The target was an NAD(P)H-dependent oxidoreductase from a Solirubrobacterales bacterium.

Target sequence: MNQTSLHPGFNPNVIAIVGNQRPDSRTLRLASGVADGLAAQLGETPAVAIDLVNLPLEDGAFSPELNELVRTAQVVIAASPTVMGSYSGLLKLFLDGLPEAALLEKTGIPLMIARQARHAMAADVHLRPALLELGATCSTPSLVALEAELASLGAEGLVTAWLERSGNWLAGIPA

Starting minibinder: GPERFRGPIEFGGLLLAIEVEDVNRPPTYIVEDEDGDDSIRIRVFRRDNVVEVRVRRESSGFELIFRFPLIEDDD

In silico complex, binder last:
């Protein structure tokens, strides 16, 4: 008899991992909005967000508790601003700390904010392949927001638009 | 009327039951372990249609941000 069935708690199925070097970033706000929307549509509230900049490092690594959170998640949003034409080193540090095949049988969603239009492909060129290497299924479009789009539409507008474009993917997720 | 949020939240092997009657007055809670060697800081915020519950283990600084939808019931 598994003792965990006697003490119900929330094991979040939708998580957002945010690798901005500044806390409480627009990247966190956007990623959190996507996580909220997905969790609501999947009936998997609460969503959980992790602002990596707020987490301590021990010998250059994040806490093993973060690996356990990832292990139980069904959907992982990996979010970063564009840094040097790619995603942030902070997000890379998190990804490098995951066990081999950590995202197997999970949905990975790349999310990036870009200042310049020429970097709009960074999510698909750099971040999506990293998630695929970890075994993720990356079936949705990446969410890529130019800073000008974020300023004009707000996070809510971008989340709504992305959820609409991703509707077929959401219909395919098992209950 | 003030929106309400109720747990539970699982964090670091602990099952936390929290009831907040007024999410517009963001409380801070501290839950200590039995030995007093560690504590969990809980901060609650209202963000539009979401209650944001930030839970941090003080000894390590490990933090999660739980995001509950606001639920208006009893109408």
């Amino acid at each position: 008899m598994n003792q965990t069935s006697l003490h119900p708690g929330f094991n979040p199925n939708v998580i957002a991992i945010v690798g901005n070097q500044r806390p409480d970033s627009r990247t966190l706000r956007l990623a959190s909005g996507v996580a909220d929307g997905l969790a609501a549509q999947l009936g998997e509230t609460p969503a959980v967000a992790i602002d990596l900049v707020n987490l301590p490092l021990e010998d250059g690594a994040f806490s093993p508790e973060l690996n356990e959170l990832v292990r139980t998640a069904q959907v992982v949003i990996a979010a970063s601003p564009t840094v040097m034409g790619s995603y942030s080193g902070l997000l890379k540090l998190f990804l490098d700390g995951l066990p081999e095949a950590a995202l197997l049988e999970k949905t990975g969603i790349p999310l990036m904010i870009a200042r310049q239009a020429r970097h709009a492909m960074a999510a698909d060129v750099h971040l999506r392949p990293a998630l695929l290497e970890l075994g993720a299924t990356c079936s949705t479009p990446s969410l890529v927001a130019l800073e000008a789009e974020l300023a004009s539409l707000g996070a809510e507008g971008l989340v709504t638009a992305w959820l609409e474009r991703s509707g077929n993917w959401l219909a395919g997720i098992p209950a | 009327g003030p929106e309400r949020f109720r747990g539970p939240i699982e964090f670091g092997g602990l099952l936390l039951a929290i009831e907040v009657e007024d999410v517009n007055r963001p409380p801070t809670y501290i839950v200590e372990d039995e030995d007093g060697d560690d504590s969990i800081r809980i901060r609650v915020f209202r963000r539009d249609n979401v209650v944001e519950v930030r839970v941090r283990r003080e000894s390590s600084g490990f933090e999660l941000i739980f995001r509950f939808p606001l639920i208006e019931d009893d109408d």

All structures and binding outcomes here were predicted in silico, not measured.

## Trial 1

The predicted verdict on Glu10Ala/Phe68Gln was reduced binding, so the starting design remained the reference. Ala10, in the binder's first strand, packed against target Phe10, which the glutamate had only brushed. In the sixth strand, however, Gln68 lost most of the phenylalanine's contact with target Pro46. A polar amide is a poor substitute for an aromatic ring against proline, which may have outweighed the gain.

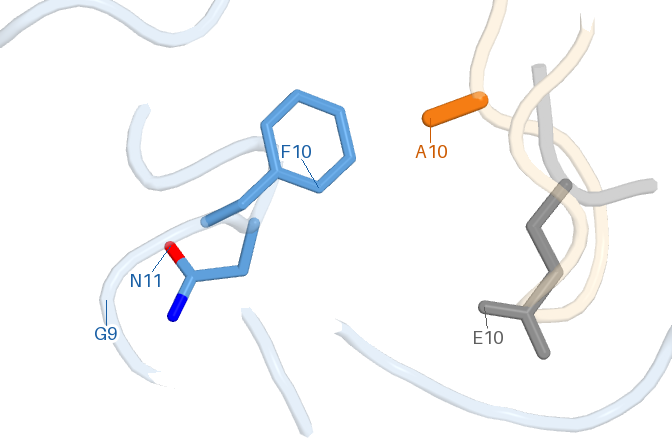
Glu10Ala beside target Gly9, Phe10 and Asn11, with the old side chain gray, the new one orange and target residues blue. Throughout, dashed lines are the polar contacts of just the one model drawn; some don't hold up in repeat predictions, and the text doesn't count them.

## Trial 2

According to the model, Gly61Pro/Glu63Gly likely diminished binding greatly. Both original sixth-strand residues had lightly touched target Asn54 and Leu55, and the variant could not be placed reliably. Proline restricts the backbone and glycine loosens it, so either could have disturbed the strand.

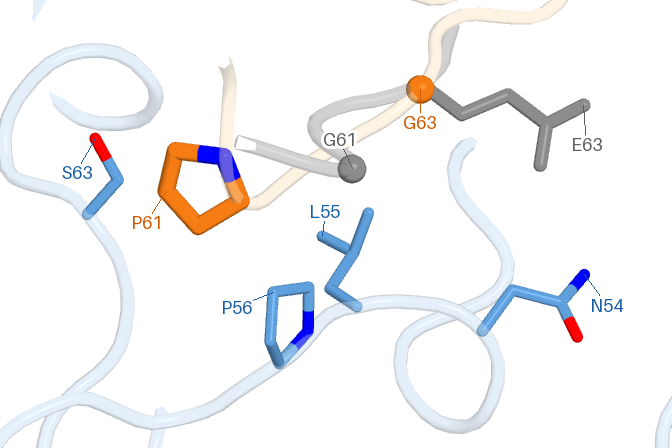
Gly61Pro/Glu63Gly near target Asn54, Leu55 and Pro56.

## Trial 3

Phe62Trp/Glu63Phe was probably a far worse binder, as modelled, with no dependable pose. Binder Phe62 had packed against target Leu55, Glu65 and Leu66. Tryptophan may have been too large for that site, although the loss of the binder's Glu63 could also have been responsible.

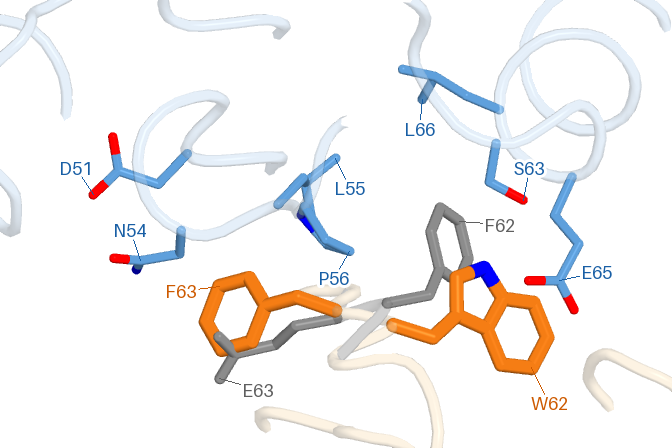
Phe62Trp/Glu63Phe, overlaid on the reference pose, with target Leu55, Glu65 and Leu66.

## Trial 4

For Ser60Trp/Glu63His, the computed verdict was sharply reduced binding. Binder loop residue Ser60 had only grazed target Pro56, and the bulkier variant found no convincing placement. Replacing binder Glu63 had again accompanied a collapse, which its faint contacts did not explain.

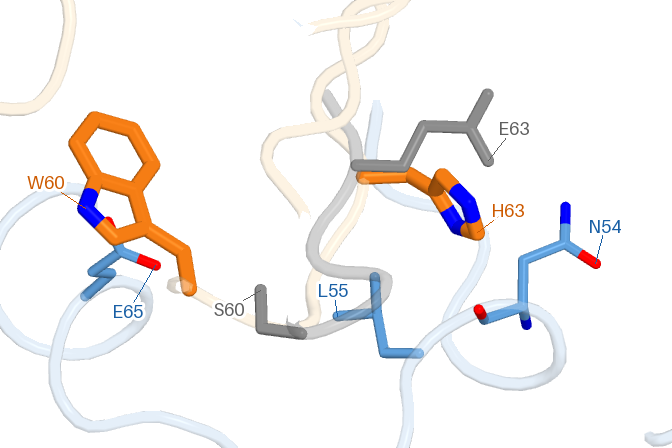
Ser60Trp/Glu63His, overlaid on the reference pose, with target Asn54, Leu55 and Glu65.

## Trial 5

The model suggested that Arg54Ala/Phe66Tyr had little effect on binding, and the pair was not kept. Ala54, in the fifth strand, gave up the salt bridge to target Asp24, but the pose shifted and binder Arg47 took it over, while also approaching the like-charged target Arg29. Tyr66 preserved the ring's packing on target Val48 and added Pro46. These replacement contacts may have offset the loss.

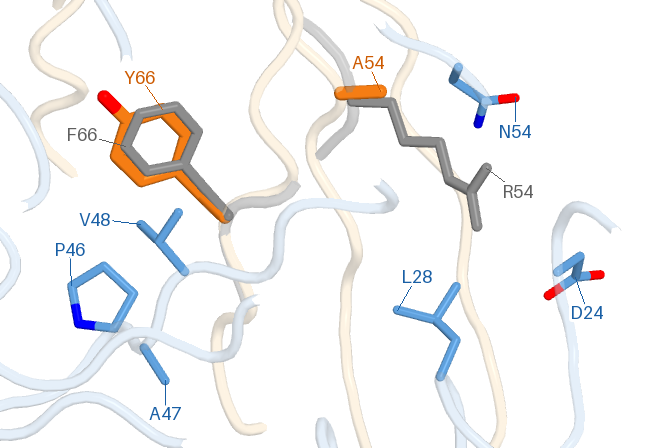
Arg54Ala/Phe66Tyr with target Asp24, Pro46 and Val48.

## Trial 6

Gly12Leu/Phe66Asn came out as a much weaker predicted binder, without a trustworthy pose. Binder Gly12, in a loop, had made only glancing contact with target Glu65, whereas Phe66 had covered target Val48. Putting a small polar asparagine against that hydrophobic residue was a plausible cause, though the leucine may have contributed.

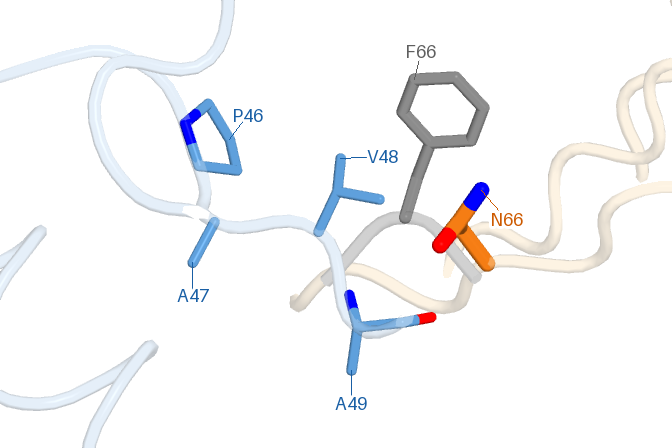
Phe66Asn beside target Pro46, Ala47 and Val48.

## Trial 7

The predicted verdict on Gly36Arg/Leu64Ile was improved binding, and this became the reference. Binder loop position 36 made no lasting target contact before or after. Ile64, in the sixth strand, kept the leucine's packing on target Val48 and Ile50 and also reached Leu69, while binder Arg67 gained packing on target Ala47. Beta-branched isoleucine suits strands and may have fitted this hydrophobic patch well, but neither substitution was tested alone.

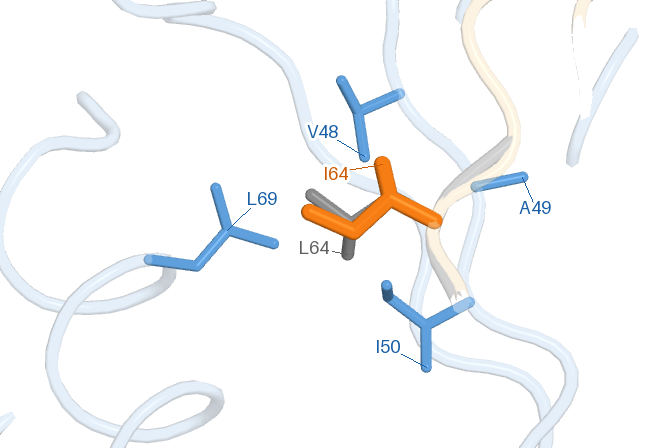
Leu64Ile against target Val48, Ile50 and Leu69.

## Trial 8

By the model's account, Ile65Val/Phe66Leu likely weakened binding. Binder Val65 kept the backbone hydrogen bond to target Ala49 but no longer packed on it, and Leu66 left target Val48 for Pro12 and Pro46. Binder Ile64 also lost target Val48 and Leu69, and the salt bridge from binder Arg54 broke. Shrinking these neighboring side chains appeared to loosen the strand's fit.

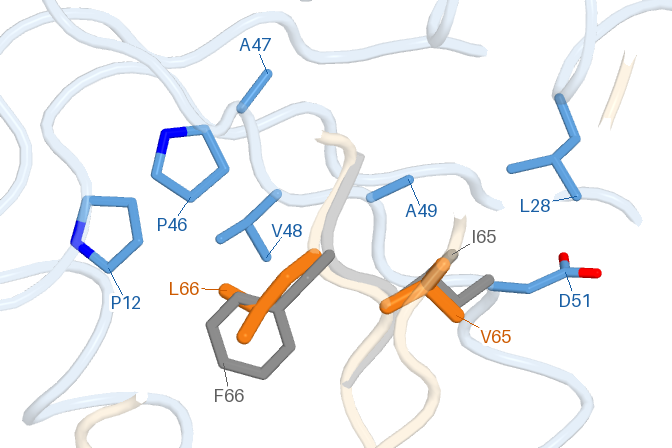
Ile65Val/Phe66Leu with target Pro12, Pro46, Val48 and Ala49.

## Trial 9

Val31Met/Glu32Trp was probably a neutral change in predicted binding, and was not carried forward. Neither position, both in the binder's third strand, held a steady contact with the target, and the larger side chains created none.

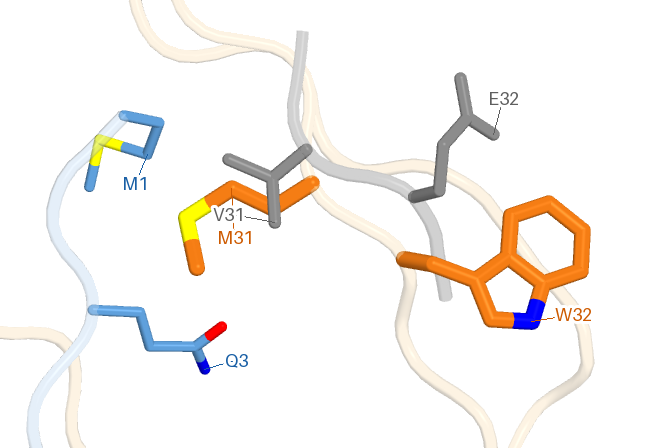
Val31Met/Glu32Trp with target Met1 and Gln3.

## Trial 10

The modelled verdict on Glu32Asp/Gly61Val was greatly reduced binding, with no reliable complex. Binder Glu32 had been away from the interface, while Gly61 lay close to target Asn54, Leu55 and Pro56. As with proline earlier, that spot may have lacked room for a side chain or needed glycine's backbone freedom.

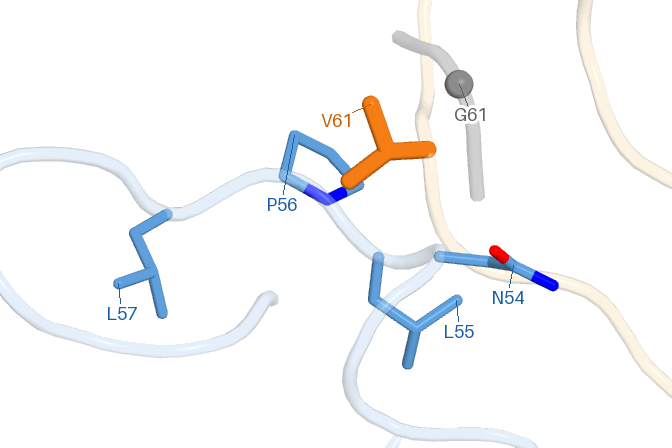
Gly61Val, overlaid on the reference pose, beside target Asn54, Leu55 and Pro56.

## Trial 11

The model indicated that Gly12Thr/Leu15Ala likely enhanced binding, making this the new reference. Binder Thr12 packed against target Glu65, which glycine had hardly reached. Ala15, in the second strand, packed on target Phe10 where leucine had made no steady contact, and binder Glu10 settled against the same ring. Threonine may have filled a gap while alanine allowed a closer approach, but their contributions were not separated.

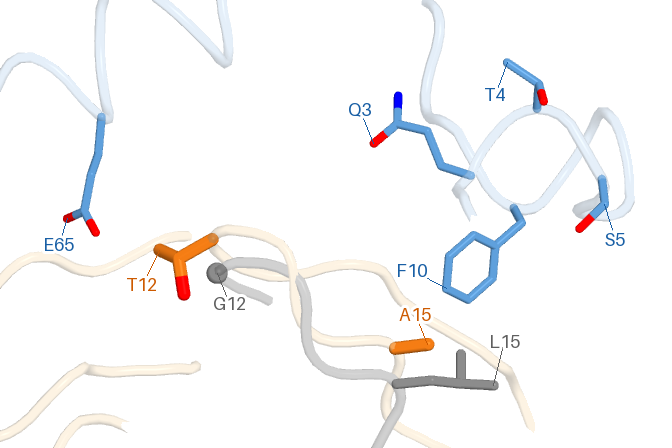
Gly12Thr/Leu15Ala with target Phe10 and Glu65.

## Trial 12

Pro8Thr/Ile30Thr was probably a better binder by prediction, and replaced the reference. Thr8, in the binder's first strand, lost the proline's packing on target Phe10, position 30 in the third strand stayed out of contact, and the pose shifted. The contacts did not explain the gain. Threonine's preference for strands may have helped the binder's own sheet.

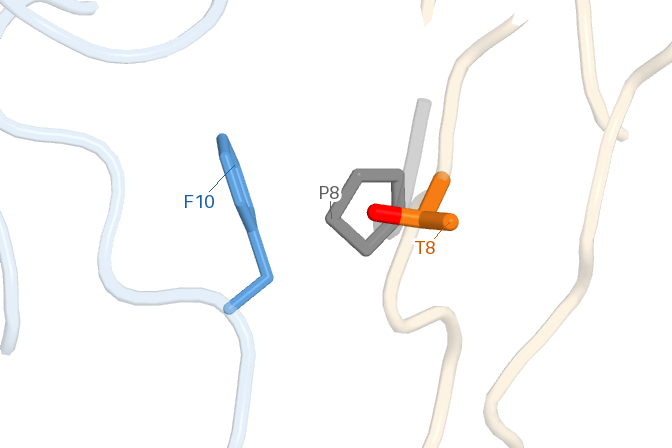
Pro8Thr near target Phe10.

## Trial 13

For Glu10Pro/Val50Phe, the predicted verdict was a large drop in binding. Binder Pro10 packed on target Phe10, while Phe50, in the fifth strand, lost the valine's slight contact with target Asp36. The pose shifted, and binder Arg57 and Ser60 made polar contacts with target Glu65. However, binder Thr12, Phe66 and Arg67 lost their packing on target Glu65, Val48 and Asp36, respectively, which probably cost more.

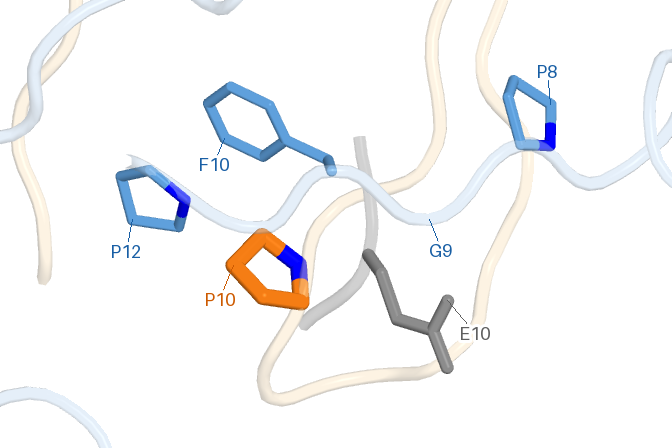
Glu10Pro beside target Gly9 and Phe10.

## Trial 14

From what the model showed, Ala15Leu/Phe62Leu likely diminished binding. Binder Ala15 had no steady contact in the current reference, and leucine merely brushed target Gly9. Leu62 held target Glu65 and Leu66 but lost Leu55, suggesting that it could not span the site as the ring had. The pose moved, and binder Thr12 and Ile64 came off target Glu65 and Ile50, respectively.

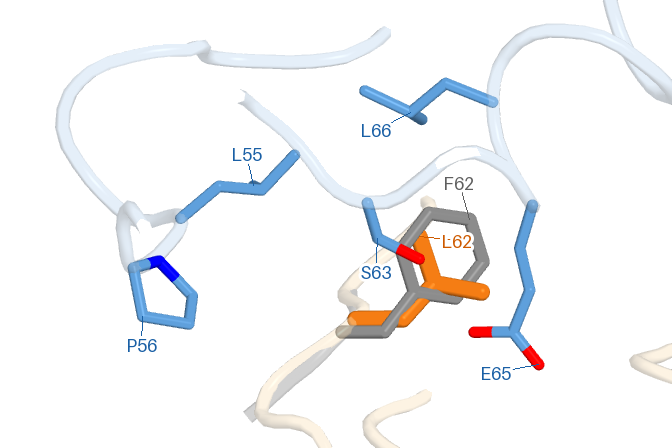
Phe62Leu against target Leu55, Glu65 and Leu66.

## Trial 15

Asp37Asn/Ile64Leu was computed to be a roughly neutral change, so the reference stood. Position 37, in the binder's fourth strand, remained clear of the target. Leu64 kept target Val48 and Ile50 but lost Leu69, and binder Arg67 lost its packing on target Ala47. Undoing the contacts gained in trial 7 thus cost little here, which cautioned against crediting that gain to isoleucine alone.

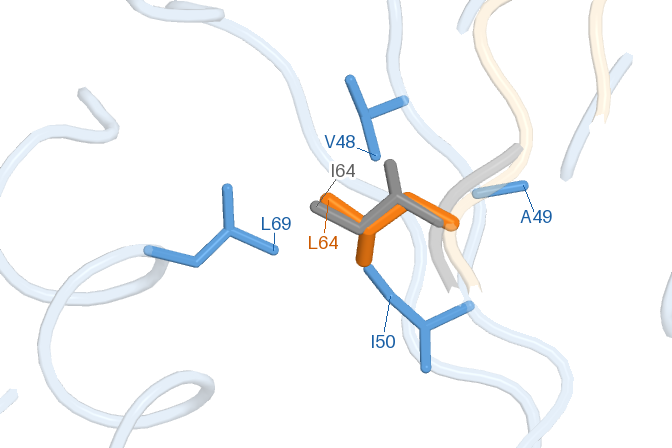
Ile64Leu against target Val48, Ile50 and Leu69.

## Trial 16

The modelled verdict on Phe66Leu/Phe68Leu was reduced binding. The leucines still packed on target Val48 and Pro46, respectively, but the pose shifted. Binder Arg67, between them, lost its backbone hydrogen bond to target Ala47 and its packing on Ala47 and Asp36. New contacts with target Glu65 and Leu28 did not compensate. The two rings may have held this end of the strand in place.

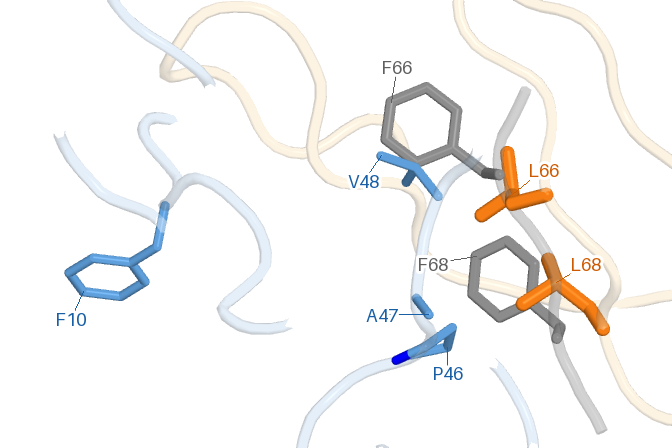
Phe66Leu/Phe68Leu with target Pro46, Ala47 and Val48.

## Trial 17

In the model's view, Val50Tyr/Gly61Tyr likely weakened binding severely, leaving no credible pose. Binder Val50 had lightly touched target Asp36, and Gly61 had skirted target Asn54 and Pro56. Either ring could have crowded its site, consistent with the earlier substitutions at both positions.

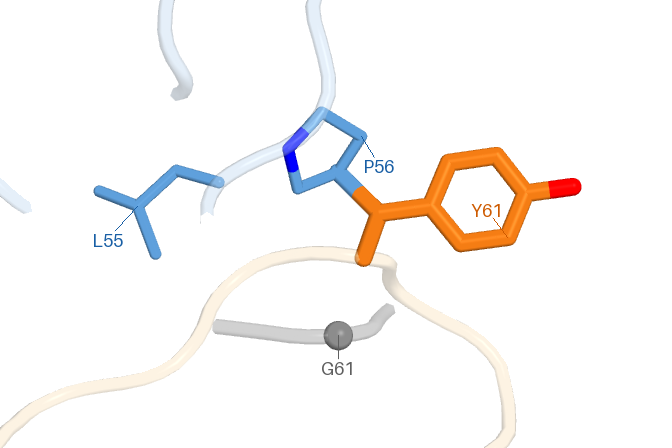
Gly61Tyr beside target Leu55 and Pro56.

## The best design

The reference from trial 12 was the best overall, with a confidently modelled interface and far better predicted binding than the start. It carried Pro8Thr/Gly12Thr/Leu15Ala/Ile30Thr/Gly36Arg/Leu64Ile.

Final sequence: GPERFRGTIEFTGLALAIEVEDVNRPPTYTVEDEDRDDSIRIRVFRRDNVVEVRVRRESSGFEIIFRFPLIEDDD

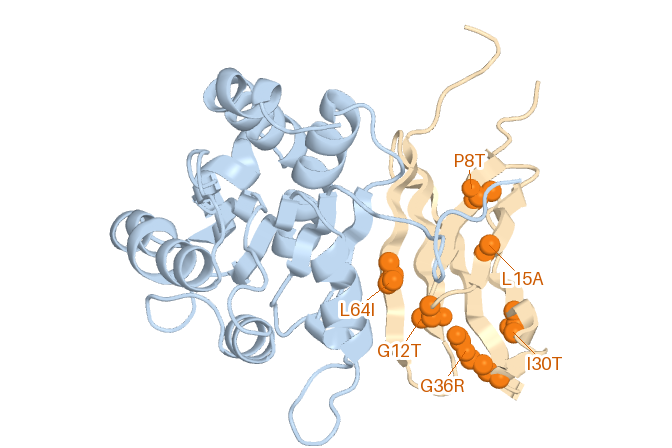
The final complex, with the target pale blue, the binder pale orange and side chains that differ from the start as orange spheres.

## What the target wanted

The predictions favored a binder strand paired with the target's own, through backbone hydrogen bonds from binder Ile65 to target Ala49 and from binder Arg67 to target Ala47. Hydrophobic side chains lined that strand: phenylalanine at 62 against target Leu55, Glu65 and Leu66, isoleucine or leucine at 64 against Val48 and Ile50, isoleucine at 65 on Ala49, an aromatic ring at 66 on Val48, and phenylalanine at 68 on Pro46.

Around this core, the favored designs had binder Arg67 forming a salt bridge with target Asp36, an arginine at binder position 54 paired with target Asp24, and binder Thr12 resting on target Glu65.

The predictions disfavored variants that replaced binder Gly61 or Glu63, resized Phe62, put leucine or a polar amide in place of Phe66 or Phe68, or placed a ring at position 50. Extra packing on target Phe10 was no reliable guide to improvement. Because every trial combined substitutions, these preferences remained inferences about the individual positions.